The target is a YopX protein domain-containing protein from unclassified Caudoviricetes, possibly a single domain of it: MIFKDINNQEIKDGDIVKITDCKWNDYDVYEIKYRNDDFWVMAHGEIVDLLLNFSNKNRYDIEVLND

The starting binder is a nanobody of 118 residues: QVQLVESGGGLVQAGGSLRLSCVVSGSFDRFRVAGWYRQAPGKQRELVAAISSQGSTFYVDSVKGRFTISKDNAKKTVYLQMNSLKPEDTADYFCNLVYVSGGLRSVWGQGTQVTVSS

Co-folded model of the target and the binder:
């Protein structure tokens, strides 16, 4: 399964992503972990969701943060 | 509000098995992820395993093949079956639930001690 960010960049294990909830115009920053054929989002060492649950492009903008 | 109660810890010999339970009480709109974490003395709390509401699972490399996370939605319970236990698995084990109730929320249980002797 391949996910791409708002800039059409492939999201990979270890990426840092900004996910904006466009309904509320707020955001959080997550680390991406790929395990067992799924992408997971982590914050502060905790798994908080599957990346799949942010796939609604009418609501969520995902941006890979480059250093 | 939402509360987690862990049970099933104890003292076990190396090579043995334990099953941890995490019972969820309270109301929420939907659950996202439940996880088991552990903290050994002098170390940071670390992720062990997680399960999504969709049934996807995550295991850290050190427990893969030995531990199994599962859930029973009807009983609102999350389990960690721990087989082939090693002294290195000795830690306080914590359940975490990520859920929606208005916004996204997280809650921790009180922990249950697992001690593996040689």
């Amino acid at each position: 399964m391949i996910f791409k960010d708002i800039n059409n960049q492939e999201i990979k294990d270890g990426d840092i992503v900004k996910i904006t909830d466009c309904k509320w115009n707020d955001y959080d920053v997550y680390e991406i972990k790929y395990r067992n054929d799924d992408f997971w989002v982590m914050a502060h060492g905790e798994i908080v969701d599957l990346l799949l649950n942010f796939s609604n492009k009418n609501r969520y903008d995902i941006e890979v943060l480059n250093d | 509000q939402v509360q987690l109660v862990e049970s099933g810890g104890g003292l076990v010999q190396a090579g043995g098995s334990l099953r941890l339970s995490c019972v969820v009480s309270g109301s929420f709109d939907r659950f996202r992820v439940a996880g088991w974490y552990r903290q050994a003395p002098g170390k940071q709390r670390e992720l062990v395993a997680a399960i999504s509401s969709q049934g996807s699972t995550f295991y850290v490399d050190s427990v893969k093949g030995r531990f199994t996370i599962s859930k029973d939605n009807a009983k609102k319970t999350v389990y960690l079956q721990m087989n082939s236990l090693k002294p290195e698995d000795t830690a306080d084990y914590f359940c975490n639930l990520v859920y929606v109730s208005g916004g996204l929320r997280s809650v921790w249980g009180q922990g249950t001690q697992v001690t593996v002797s040689s």

The site centres on the target's strand residues W40 and E46 through L50, a hydrophobic patch interspersed with acidic side chains. Binder V33, L47, A50 and F58 gather around target I47, binder S52 and S56 meet target W40 and L50, and binder R32 forms a salt bridge with target D49. Numbering runs sequentially along each chain and follows no antibody scheme. Every structure and outcome here is a prediction, with no binding measurement behind it. Each step is compared with the reference, the best design so far.

Q: What happens with Q to M at position 54, in CDR2?

A: Predicted binding is much weaker. Glutamine hydrogen-bonds to target N53, whereas methionine lies against target N53, F54 and Y60. The binder shifts and its R32 loses the salt bridge to target D49, so the added hydrophobic contact may not repay the rearrangement.

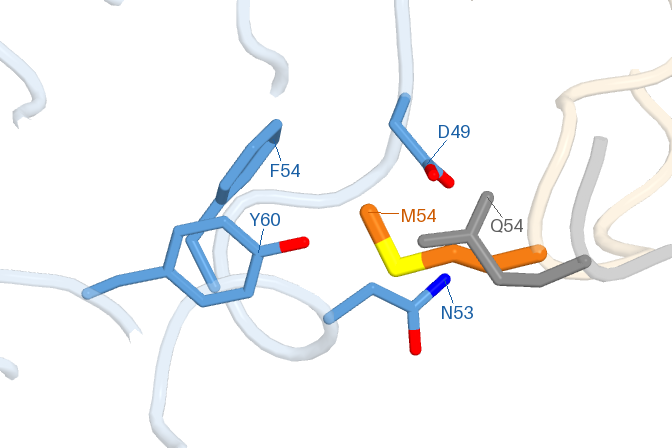
Q to M at position 54, old binder overlaid on the new pose, with the old side chain gray, the new one orange and target D49, N53, F54 and Y60 blue. Here and below, any dashes link polar atoms that lie close in one sampled model; the description keeps to bonds found in a majority of the models.

Q: How does R to P at position 32, in CDR1, fare?

A: It underperforms in silico. Proline still touches target D49 but cannot form arginine's salt bridge. The cost could come from the lost charge, proline's constraint on the loop backbone, or both.

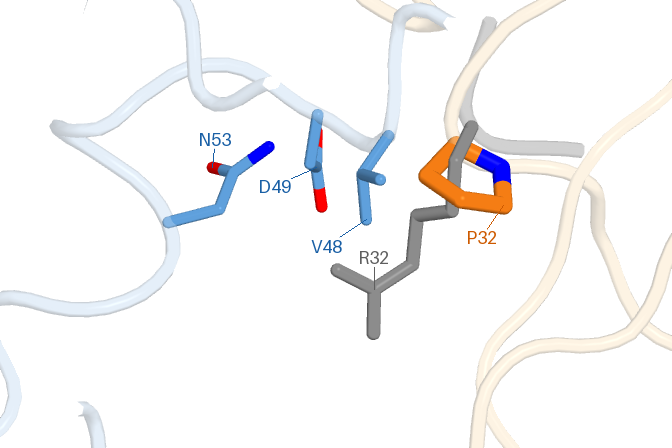
R to P at position 32, beside target V48, D49 and N53.

Q: What about F to V at position 58, in CDR2?

A: The modelled interface deteriorates sharply, and the binder cannot be placed reliably. Phenylalanine rests against target K33, R35, W40 and I47. Valine, short and branched, probably lacks the reach to cover that surface.

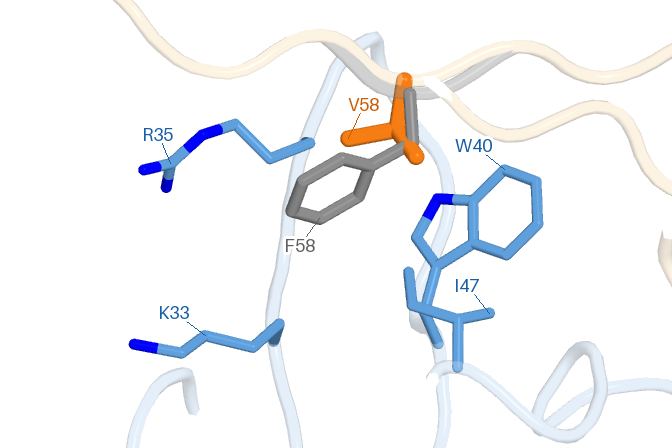
F to V at position 58, overlaid on the earlier pose with target K33, R35, W40 and I47.

Q: What comes of R to T at position 32 together with F to Y at position 58?

A: Predicted binding is about the same, and the reference stands. Tyrosine keeps phenylalanine's contacts. Threonine gives up the salt bridge but stays against target D49 and hydrogen-bonds to the backbone of target V48, suggesting that this pose can manage without a charge at 32.

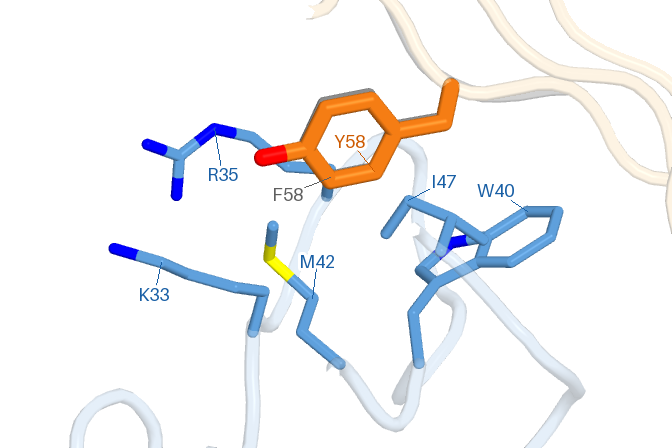
F to Y at position 58, among target K33, R35, W40, M42 and I47.

Q: What does S to A at position 52, in CDR2, do?

A: It outperforms the starting design in silico and becomes the reference. Alanine touches target W40 and L50 just as serine does, so the contacts alone do not explain the gain. Plausibly these hydrophobic neighbours prefer a side chain without a hydroxyl.

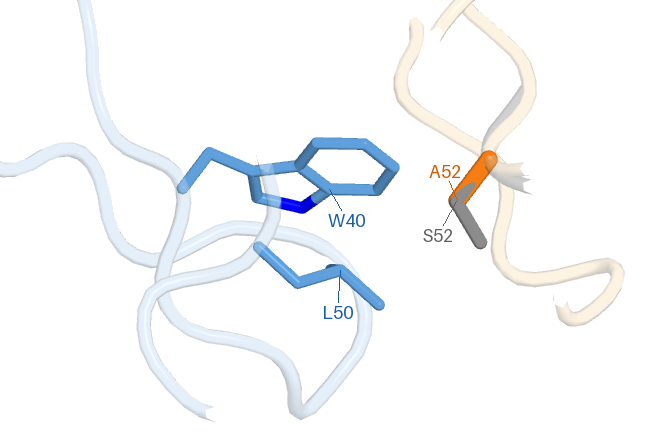
S to A at position 52, next to target W40 and L50.

Q: What follows from V to A at position 33, in CDR1, with Y to R at position 59, in CDR2?

A: The pair is expected to hurt. Valine spans target I47, V48 and D49, while alanine reaches only I47. Arginine loses tyrosine's faint contact with target R35, and binder T57 loses its hydrogen bond to target N36. Thinner coverage of the strand is a possible cause, though neither change is isolated.

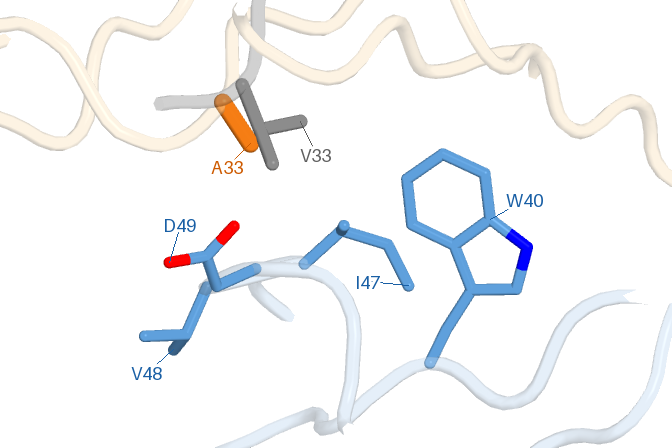
V to A at position 33, with target W40, I47, V48 and D49.

Q: How does V to K at position 98, in CDR3, turn out?

A: Predicted binding is stronger, and K98 joins A52 in the reference. Lysine keeps valine's contact with target V48 and adds a salt bridge to target E46. A hydrocarbon stem with a charged tip seems well suited to a spot where hydrophobic and acidic residues meet.

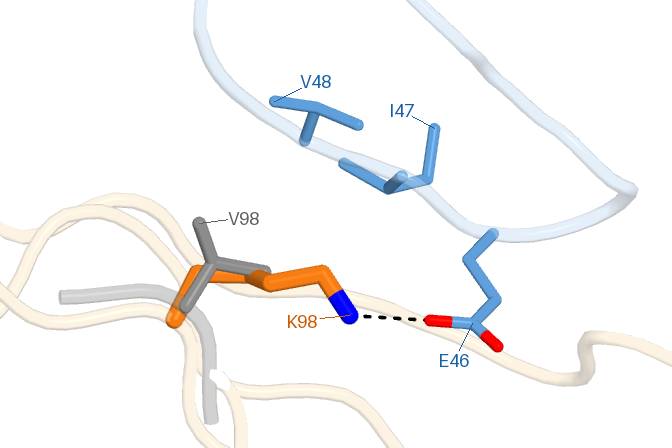
V to K at position 98, alongside target E46, I47 and V48.

Q: And T to Q at position 57, in CDR2?

A: The design holds level in silico, and the change is not kept. Threonine's hydrogen bond to target N36 gives way to glancing contacts with target R35, N36 and W40. Binder D61 gains a salt bridge to target R35, which may offset the loss.

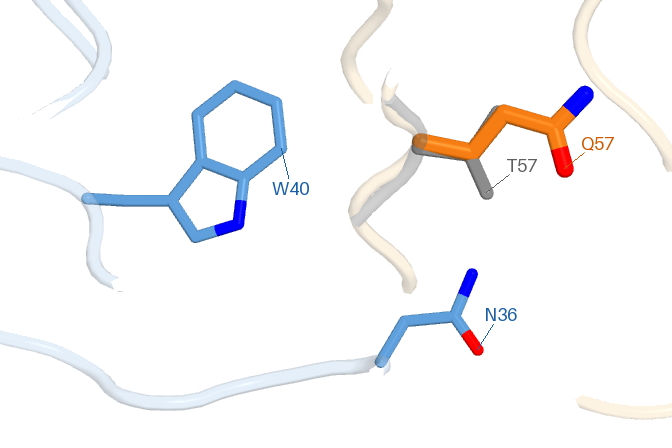
T to Q at position 57, near target N36 and W40.

Q: What happens with A to L at position 52 plus F to M at position 58?

A: The modelled interface improves, and both changes enter the reference alongside K98. Leucine touches target L50 but no longer W40, while methionine keeps target W40 and I47 and lets go of K33 and R35.

The binder also shifts. Its R30, in CDR1, now forms salt bridges with target D21 and D26 and leans on W24, while its V33 leaves target I47 and D49. Engaging this acidic patch may explain the gain, which this step cannot assign to either change alone.

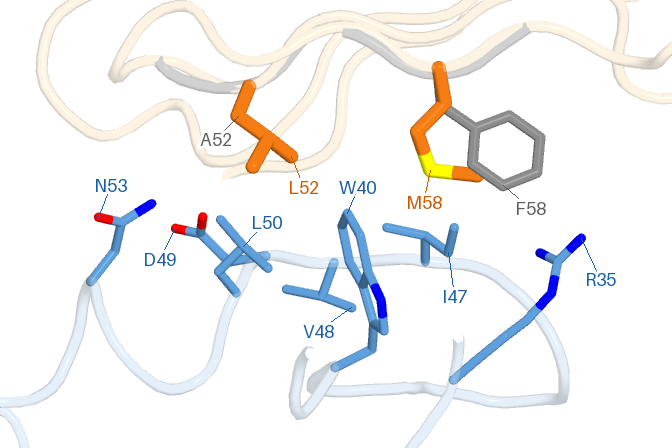
A to L at position 52 and F to M at position 58, old binder overlaid on the new pose, with target residues including W40, I47 and L50.

Q: What is the effect of R to Q at position 32 with G to R at position 103, in CDR3?

A: Together they are expected to hurt a great deal. In the reference, binder R32 pairs with target D49, lies against V48 and F54, and hydrogen-bonds to Y60 and the backbone of N53. Glutamine stays in contact but makes none of these polar links. Binder R103 gains a salt bridge to target D26 while binder R30 loses its hold on the acidic patch, so the arginines may be competing.

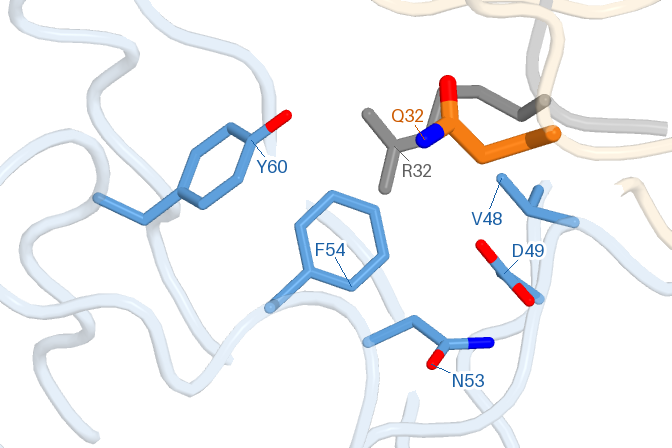
R to Q at position 32, amid target V48, D49, N53, F54 and Y60.

Q: How do R to N at position 30 and V to T at position 33 fare together?

A: Predicted binding is weaker. Asparagine makes no lasting contact, giving up arginine's links to target D21, D26 and W24. Threonine trades valine's packing against target V48 for a hydrogen bond to its backbone and a contact with I47, apparently too little to compensate.

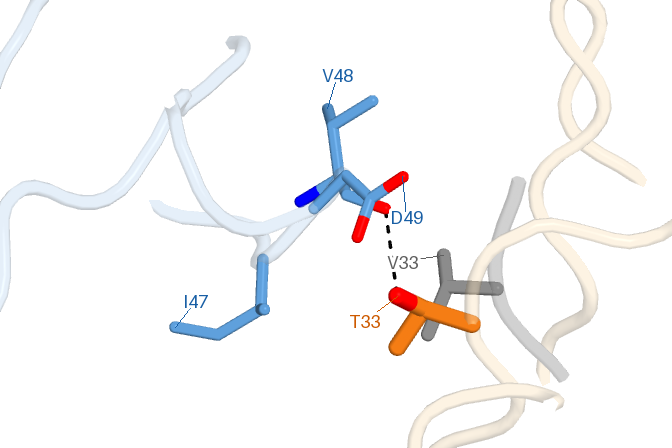
V to T at position 33, beside target I47, V48 and D49.

Q: What does G to W at position 102, in CDR3, do?

A: It underperforms badly in silico, yielding no trustworthy binding orientation. Glycine's backbone hydrogen-bonds to target D26. A bulky indole may crowd that approach or alter the shape of the loop.

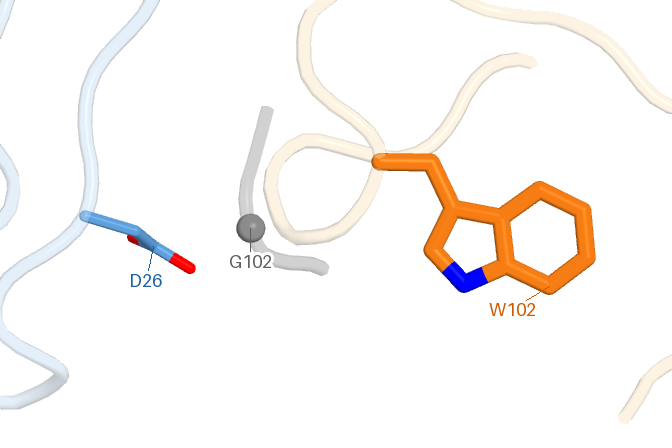
G to W at position 102, overlaid on the earlier pose with target D26.

Q: What about L to S at position 52, restoring the starting residue?

A: The modelled interface deteriorates. Serine touches target W40 as well as L50, but the binder moves: its V33 and framework Y37 regain their early contacts with target I47, and its R30 leaves the acidic patch. Because this change comes alone, it suggests that leucine helps hold the pose in which R30 is engaged.

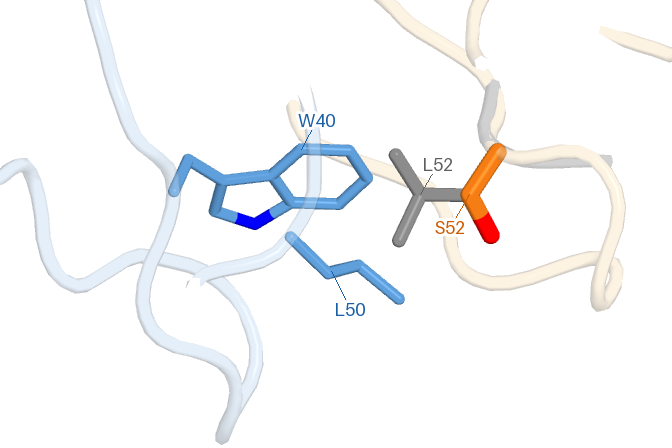
L to S at position 52, old binder overlaid on the new pose, with target W40 and L50.

Q: What comes of S to V at position 56, in CDR2, with G to F at position 102?

A: Predicted binding is far weaker. Valine meets target W40, where serine only grazes L50. Phenylalanine replaces the backbone hydrogen bond to target D26 with packing against I19, D21, Y30 and F54. The pose shifts and binder R30 loses its salt bridges, so the new packing may come at the expense of more useful polar contacts.

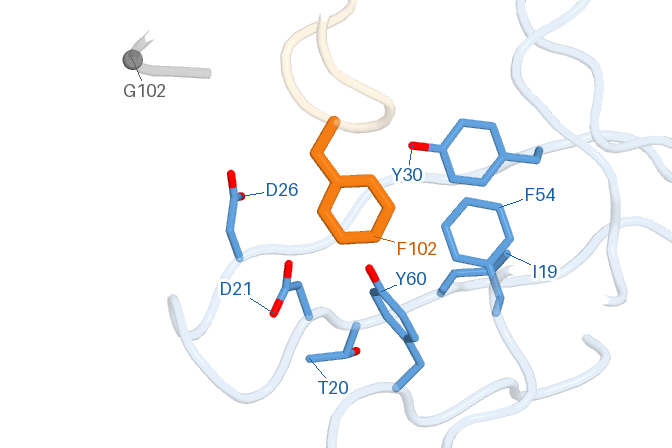
G to F at position 102, old binder overlaid on the new pose, with target residues including I19, D21, D26, Y30 and F54.

Q: How does L to Y at position 52 work out with L to F at position 104, in CDR3?

A: The design falls far behind in silico and has no dependable pose. In the reference, binder L52 meets target L50, and binder L104 nestles against target Y30 and V48 while its backbone hydrogen-bonds to D28. Aromatic rings may be too large for one or both spots.

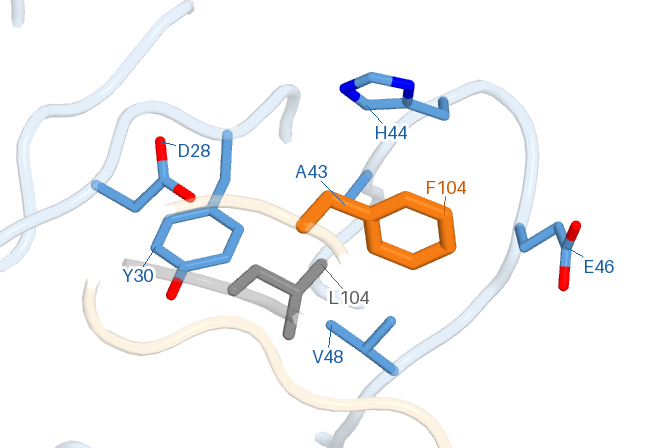
L to F at position 104, with target D28, Y30, A43, H44, E46 and V48.

Q: And L to S at position 52 combined with Q to N at position 54?

A: This is expected to hurt considerably. Serine again touches target W40 and L50 in a shifted pose that disengages binder R30. The shorter asparagine loses glutamine's contact with target N53 and only brushes L50. The drop exceeds that for serine alone, suggesting that glutamine's reach matters.

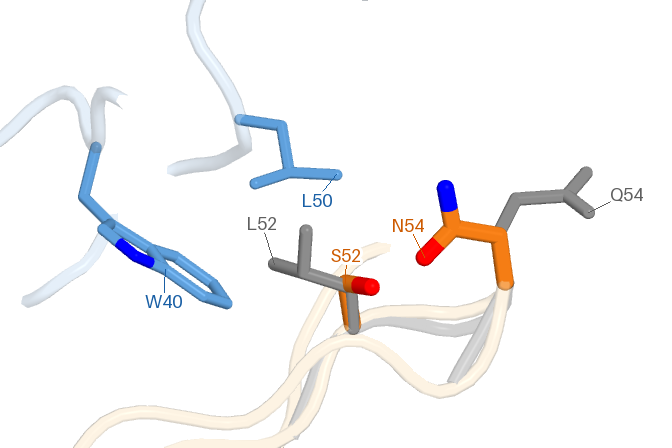
L to S at position 52 and Q to N at position 54, old binder overlaid on the new pose, with target W40 and L50.

Q: What does R to N at position 30 do by itself?

A: The modelled interface deteriorates greatly. The contacts with target D21, D26 and W24 vanish, the pose shifts, and binder R32 parts from target V48, F54 and Y60. Arginine at 30 therefore appears to anchor the arrangement, despite lying near the like charge of target R59. The milder loss when T33 accompanies this change hints that threonine cushions it.

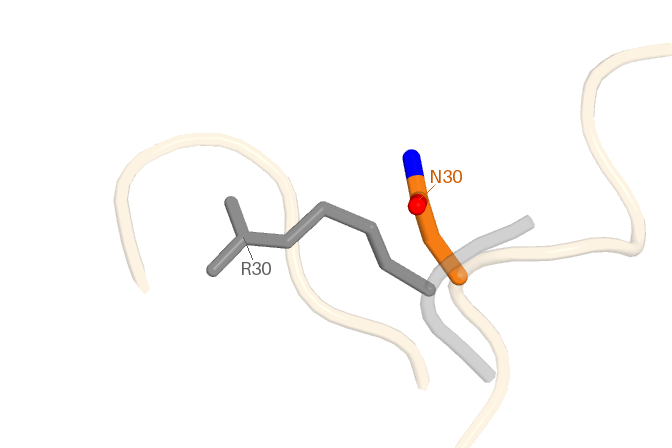
R to N at position 30, old binder overlaid on the new pose, with no target residue near enough to draw.

Q: What follows from L to M at position 52 with G to N at position 102?

A: The pair underperforms in silico. Methionine contacts target W40 and D49 instead of L50. Asparagine preserves the backbone hydrogen bond to target D26, and binder V100 and G103 add contacts there, but binder R30 loses its salt bridge to target D21. That loss may outweigh the additions, and either change could be responsible.

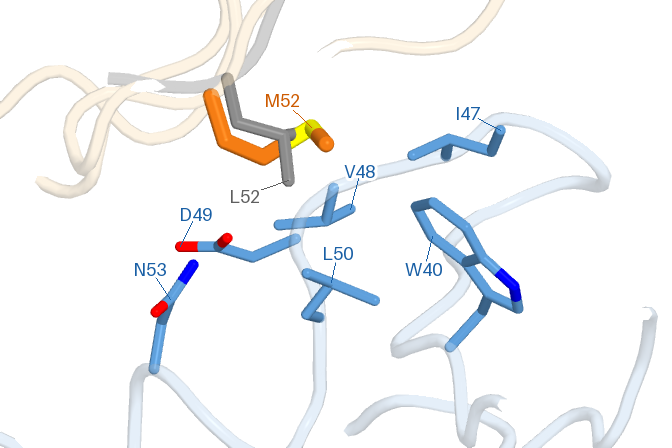
L to M at position 52, with target residues including W40, D49 and L50.

Q: How does R to K at position 32 turn out?

A: Predicted binding is much weaker. Lysine retains the salt bridge to target D49 but loses arginine's contacts with V48, N53, F54 and Y60. The binder shifts and its R30 leaves the acidic patch. Charge alone seems insufficient in this pose, which probably relies on arginine's flat, hydrogen-bonding guanidinium group.

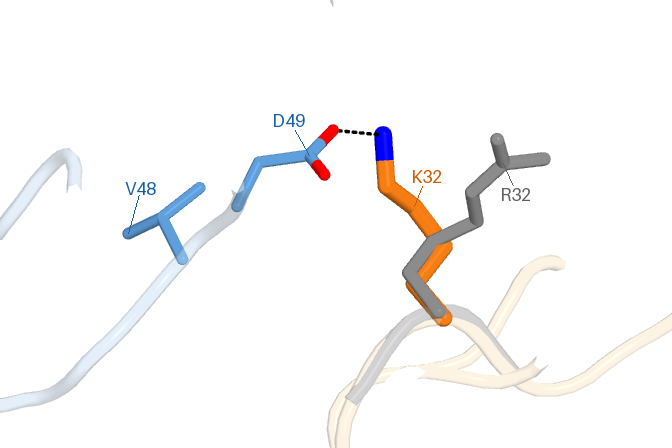
R to K at position 32, old binder overlaid on the new pose, with target V48 and D49.

Q: Which design comes out best overall?

A: It carries S to L at position 52, F to M at position 58 and V to K at position 98. It far outperforms the starting design in silico, and its interface is modelled with confidence.

Its sequence is: QVQLVESGGGLVQAGGSLRLSCVVSGSFDRFRVAGWYRQAPGKQRELVAAILSQGSTMYVDSVKGRFTISKDNAKKTVYLQMNSLKPEDTADYFCNLKYVSGGLRSVWGQGTQVTVSS

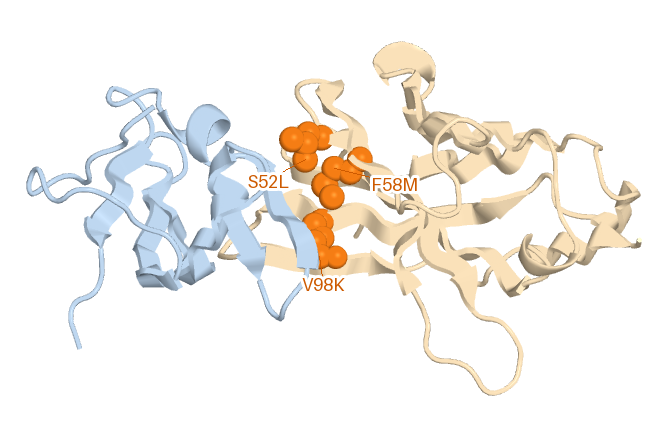
The whole final complex, with the target pale blue, the binder pale orange and side chains that differ from the start as orange spheres.

Q: What does this target want from a binder?

A: The predictions favor well-placed positive charges around a hydrophobic centre. On the binder, that means arginine at 30 for target D21, D26 and W24, arginine at 32 for target D49 and its neighbours, and lysine at 98 for target E46. In the centre, they favor valine at 33 against target V48, leucine at 52 against target L50, and a side chain at 58 long enough to reach target W40 and I47, such as methionine. Binder Q54 meets target N53, while binder G102 and L104 offer backbone hydrogen bonds to target D26 and D28.

The predictions disfavor valine at 58, methionine at 54, aromatic bulk at 102 and a return to serine at 52. They also disfavor replacing either CDR1 arginine once the acidic patch is engaged, even with lysine at 32. Contacts gained elsewhere repeatedly fail to improve predicted binding when R30 loses its hold.